Binder variants against General stress protein 26

The target was General stress protein 26 from Nitrosospira.

Target sequence: MQIEEQHDAALKKVAEMVGDTKFAMLTIMERDGTLRSRPMSTMQLDADGNLWFFTSQSSLKFVEGQRQWQVNLCYVRTDKQDCLSISGSAQFVHDNEKMKDLWTPEIKSWFPNGLDDPDLTLLKVSIVEAEYWDGPR

Starting binder sequence: MPRRFLIIVLAVVREGNRRRINVMETEVSEDDDLEAVVEAHVARIGRQLPPGLDYAHRIYVRHLDDDDPDDDDRRLIRRIERLLRRALERLAAQ

All structures were predicted, and every judgment of binding was computed from their interfaces rather than measured.

The first design carried E25R, on binder strand 2, and came out ahead of the starting binder in the prediction. E25 had made no steady target contact, whereas R25 hydrogen-bonded to the backbone of target D48, G49 and I127 and lay against S126. Arginine can donate hydrogen bonds to several carbonyl oxygens at once, which glutamate cannot, and this probably explained the gain. The design became the reference, the basis for further edits and comparisons.

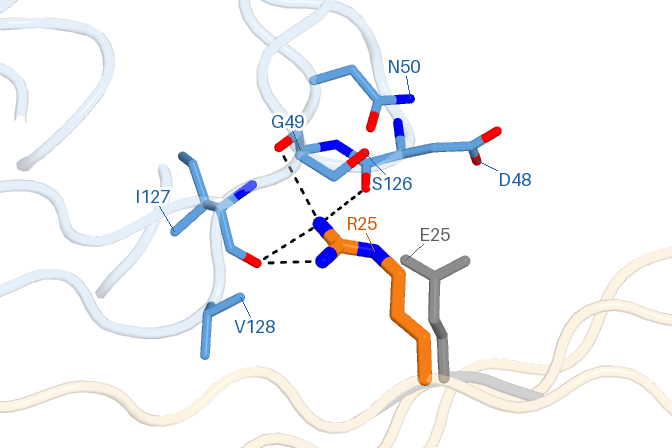
E25R near target D48, G49, S126 and I127, with the old side chain gray, the new one orange and target residues blue. Only one of the repeated predictions is pictured each time, with dashes for its possible hydrogen bonds; the discussion ignores those that don't recur across predictions.

R62Y, on strand 3, was strongly disfavored by the calculation. R62 had rested against target D48 and formed a salt bridge with it, and the variant could not be placed reliably on the target. Losing a positive charge beside this aspartate was a plausible cause.

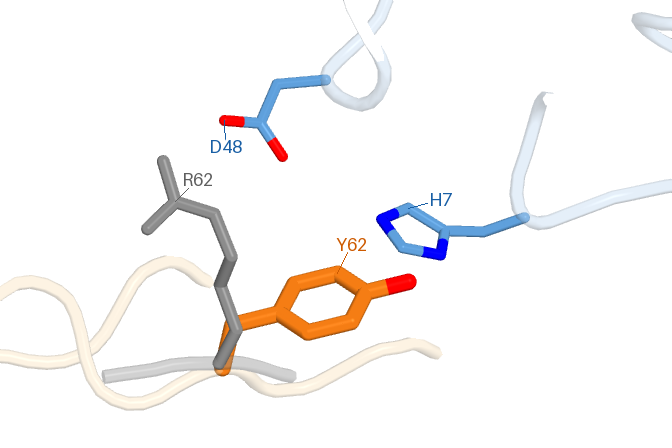
R62Y beside target H7 and D48.

The strand 2 pair R18F and I21E fell far behind the reference. No dependable binding arrangement emerged. The edits removed a salt bridge from R18 to target E131 and put a charge where I21 had touched the nonpolar target residues A10 and A130. Either could have been responsible.

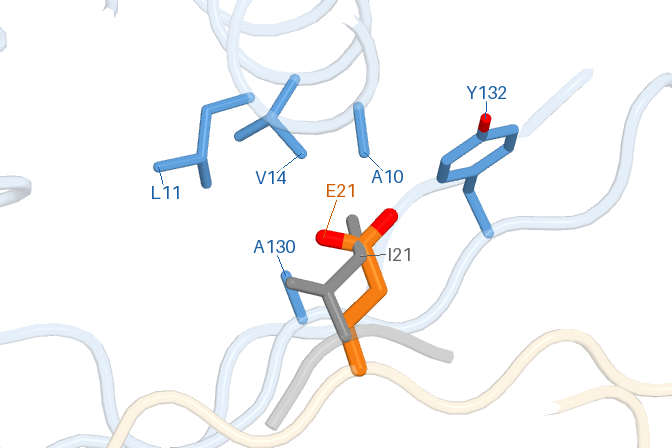
I21E, laid onto the reference pose, near target A10, L11 and A130.

Combining L10Y on strand 1 with I21L left the prediction about level, and neither edit was kept. Y10 touched target D8 and L11, as leucine had. L21 preserved the packing on target A10 and A130 and the backbone hydrogen bond to A130, and also reached L11, suggesting that another aliphatic side chain could fit here. Elsewhere, binder R58 lost its salt bridge to target D8, and binder R62 its packing against target D48.

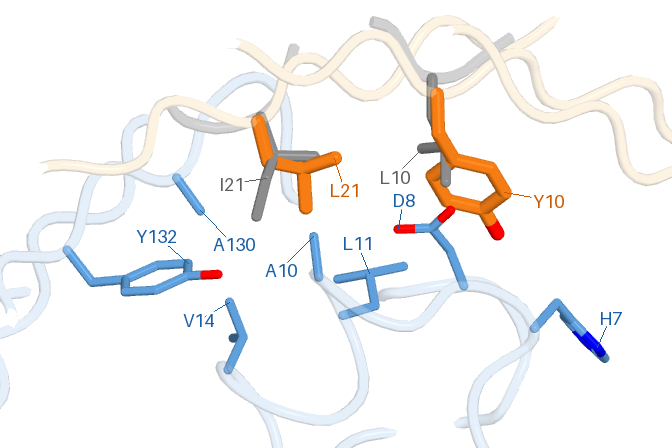
I21L and L10Y with target D8, A10, L11 and A130.

With R25F, the design was expected to be a much weaker binder. Its position on the target became uncertain. A phenyl ring cannot donate the hydrogen bonds that R25 made to the target backbone, so bulk alone appeared to be no substitute.

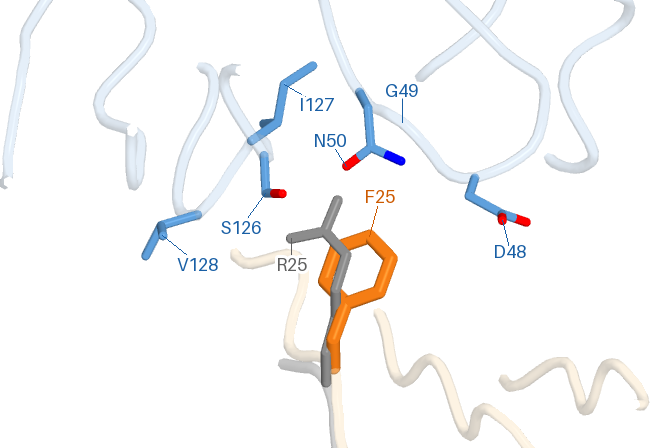
R25F, overlaid on the reference pose, near target D48, G49 and I127.

R18W together with R62Y came out behind in the prediction. The binder shifted, and W18 lay along target W133, D134, G135 and P136, giving up the salt bridge to E131. Y62 hydrogen-bonded to target D48 in place of a salt bridge. Binder R19 and R20 gained salt bridges to target D134 and E131, respectively, but binder L6 and I8 lost their packing on target D48, as did binder L10 on target L11. The setback was smaller than for R62Y alone, so W18 seemed to compensate in part.

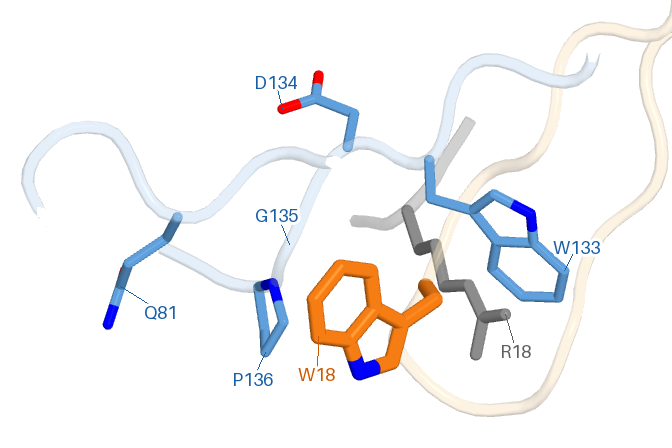
R18W near target W133, D134, G135 and P136, with the old binder laid onto the new pose.

The calculation heavily disfavored L6K, on strand 1, combined with I21R. It gave no trustworthy pose. L6 had touched target D48, and I21 target A10 and A130. A charge on that nonpolar alanine patch was a likely liability, although the lysine's share could not be separated.

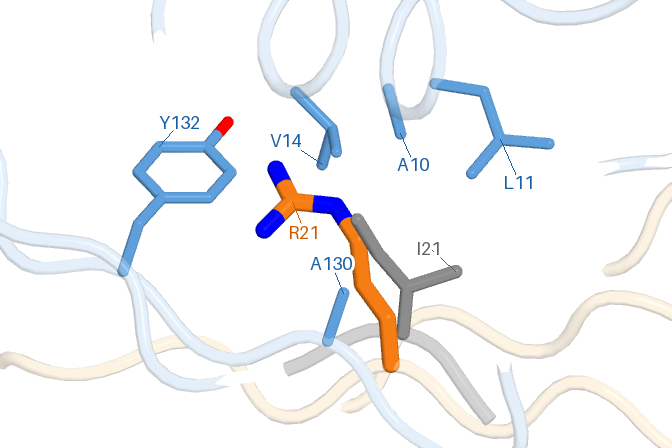
I21R, superimposed on the reference pose, among target A10, L11, V14 and A130.

A design with R20K and R25N finished far behind, without a well-defined placement. R20 had lain across target E129 and E131, forming a salt bridge with E129, and lysine at least conserved its charge. Asparagine was probably too short to span the backbone groups reached by R25, making it the likelier cause.

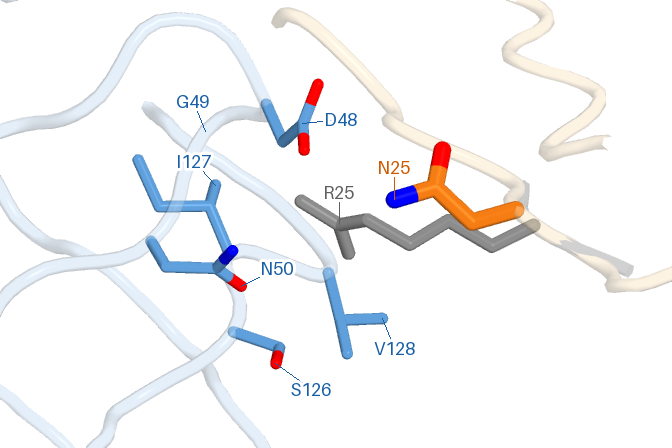
R25N near target D48, G49, S126 and I127.

R25A alone was predicted to weaken binding greatly. The complex could no longer be modelled with confidence. Alanine's methyl group offers neither reach nor hydrogen bonding, which supported the inference that R25 anchored the binder to the target backbone at D48, G49 and I127.

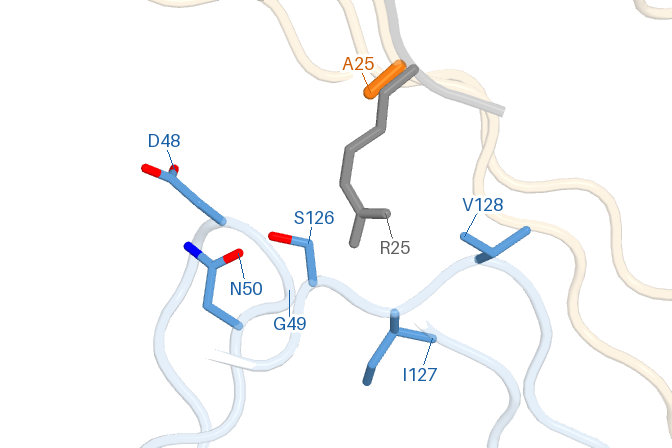
R25A facing target D48, G49, S126 and I127.

I8N on strand 1, paired with R18V, made little difference to the prediction, and the reference was retained. N8 only grazed target D48, against which I8 had packed. V18 still touched target W133 but lost E131, while binder R20 gained a salt bridge to that glutamate and binder N22 settled against target E129. The charge at position 18 thus seemed dispensable, perhaps because R20 took over its partner.

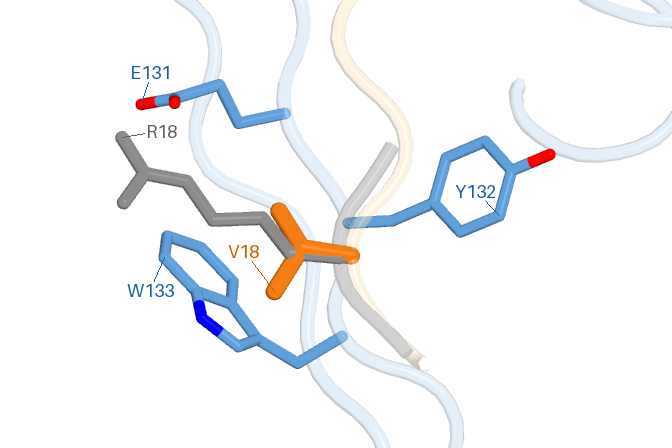
R18V beside target E131, Y132 and W133.

The strand 2 edits I21V, V23I and R25E were sharply disfavored as a group. No reliable pose remained. Restoring glutamate removed the hydrogen bonds of R25 and probably accounted for some of the loss. The other edits reshaped side chains that had met target A10 and A130 (binder I21) and target I127 and V128 (binder V23), and may have added to it.

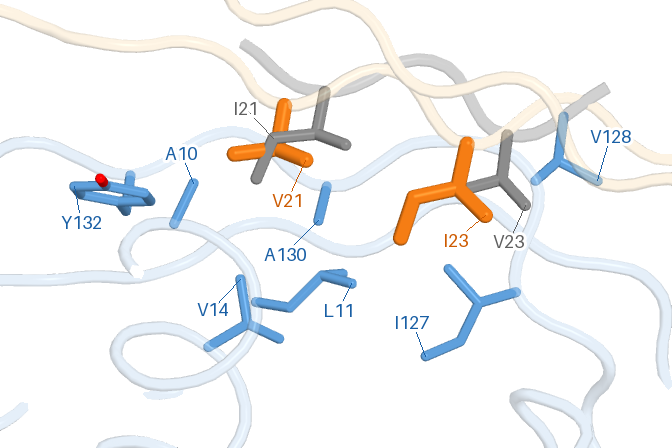
I21V and V23I with target A10, I127, V128 and A130.

R19E on strand 2 and A56R on strand 3 together came out far ahead in the prediction, and this design became the reference. Like R19, E19 touched target Y132 and shared a backbone hydrogen bond with it, while position 56 had no steady target contact before or after. Binder R14 gained a salt bridge to target D134 and binder N22 packing on target E129, whereas binder R62 stopped packing on target D48. The contacts did not readily explain so large a gain, and neither edit could be credited alone.

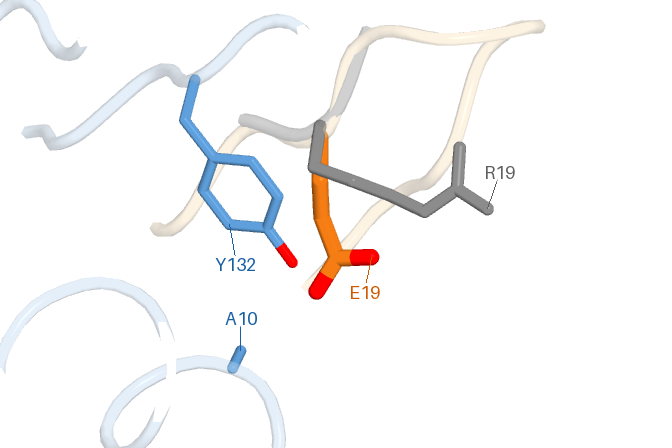
R19E near target A10 and Y132.

A much weaker binder was expected from L6A, R14K and R20A. On strand 1, A6 no longer reached target D48, and K14 lost the salt bridge to target D134 despite keeping its charge. A20 merely brushed target E129, A130 and E131, where R20 had paired with both glutamates. The loss of contacts across these acidic sites probably explained the result, although each edit's share was unknown.

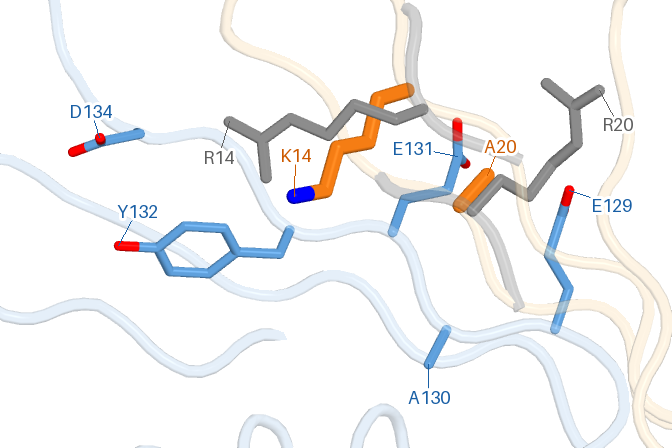
R20A and R14K with target E129, E131 and D134.

I21R, R25L and the strand 3 edit R58L put the design far behind the reference. Its binding arrangement was unresolved. The edits brought charge to the patch at target A10 and A130, removed the hydrogen bonds of R25 and eliminated a salt bridge from R58 to target D8. Any of these could have contributed.

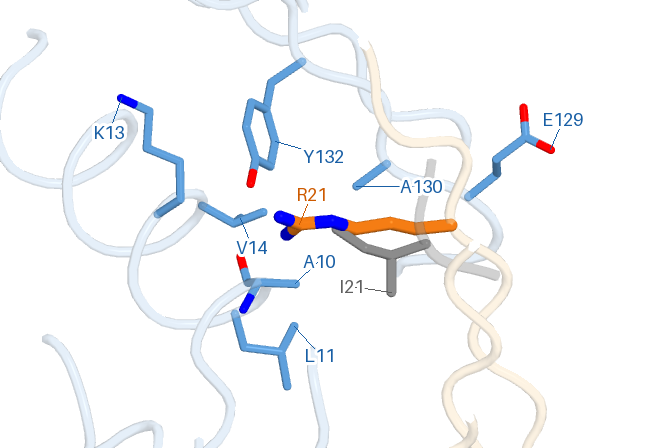
I21R, placed on the reference pose, near target A10, L11, V14 and A130.

The calculation favored the combination of N17S, R18M and R58H, which was carried forward as the reference. In a binder loop, S17 kept the backbone-to-backbone hydrogen bond with target D134 but lost the additional bond made by asparagine. M18 lay against target E131 and W133 without a salt bridge, and H58 stayed against target D8, exchanging a salt bridge for a hydrogen bond. Binder E19, I21 and V23 lost packing on target Y132, A130 and V128, respectively. These contacts offered no clear reason for the improvement.

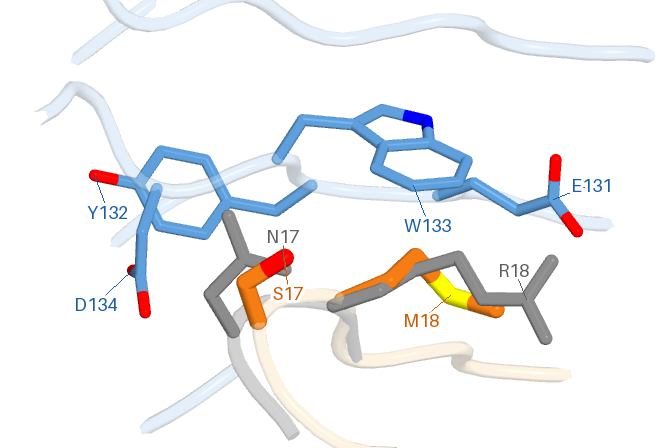
R18M and N17S alongside target E131, W133 and D134.

L6F with R25K came out far behind in the prediction. F6 touched target D48 as leucine had. K25 still hydrogen-bonded to the backbone of target D48 and G49 and added bonds to N50 and S126, but lost the bond to the I127 backbone. Lysine's compact amino group may have bridged this site less well than arginine's broad guanidinium group, although a cost from F6 could not be excluded.

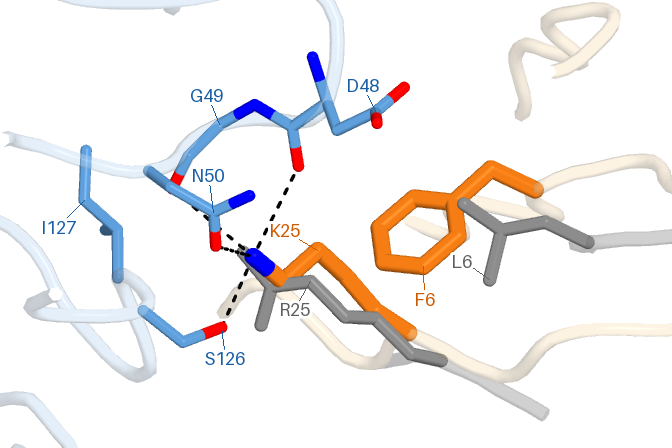
R25K and L6F near target D48, G49, N50, S126 and I127.

The best design overall carried N17S, R18M, R19E, E25R, A56R and R58H. It had a confidently predicted interface and was expected to be a much stronger binder than the starting sequence.

Final binder sequence: MPRRFLIIVLAVVREGSMERINVMRTEVSEDDDLEAVVEAHVARIGRQLPPGLDYRHHIYVRHLDDDDPDDDDRRLIRRIERLLRRALERLAAQ

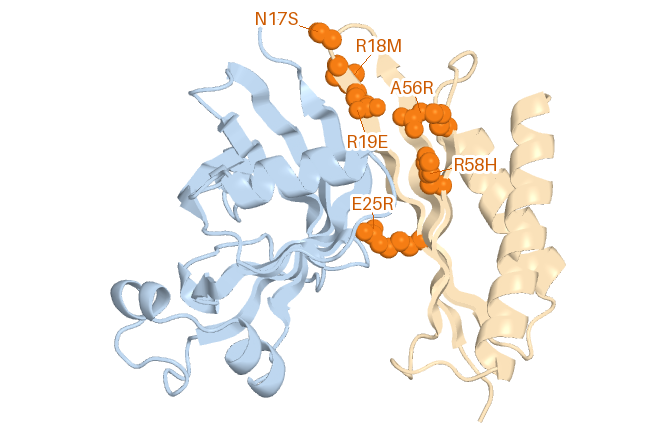
The final complex, with the target pale blue, the binder pale orange and side chains that differ from the start as orange spheres.

Overall, the predictions favored a binder whose strand 2 and preceding loop paired with the target backbone, joining binder positions 17, 19, 21 and 23 to target D134, Y132, A130 and V128. The clearest side-chain preferences were arginine at binder position 25, bridging the backbone of target D48, G49 and I127, and arginine over tyrosine at binder position 62, beside target D48. The favored designs also kept aliphatic residues at binder positions 21 and 23, R14 opposite target D134, and R20 opposite target E129 and E131. E19 with R56, and S17 with M18 and H58, were supported only as groups.

Binder position 18 accepted valine or methionine against target W133, and binder positions 8 and 10 tolerated asparagine and tyrosine in the combinations tried. The predictions argued against replacing R25, even with lysine, placing a charge at position 21, or giving up the contacts of L6, R14 and R20 together, although of these changes only R25F and R25A were tested singly.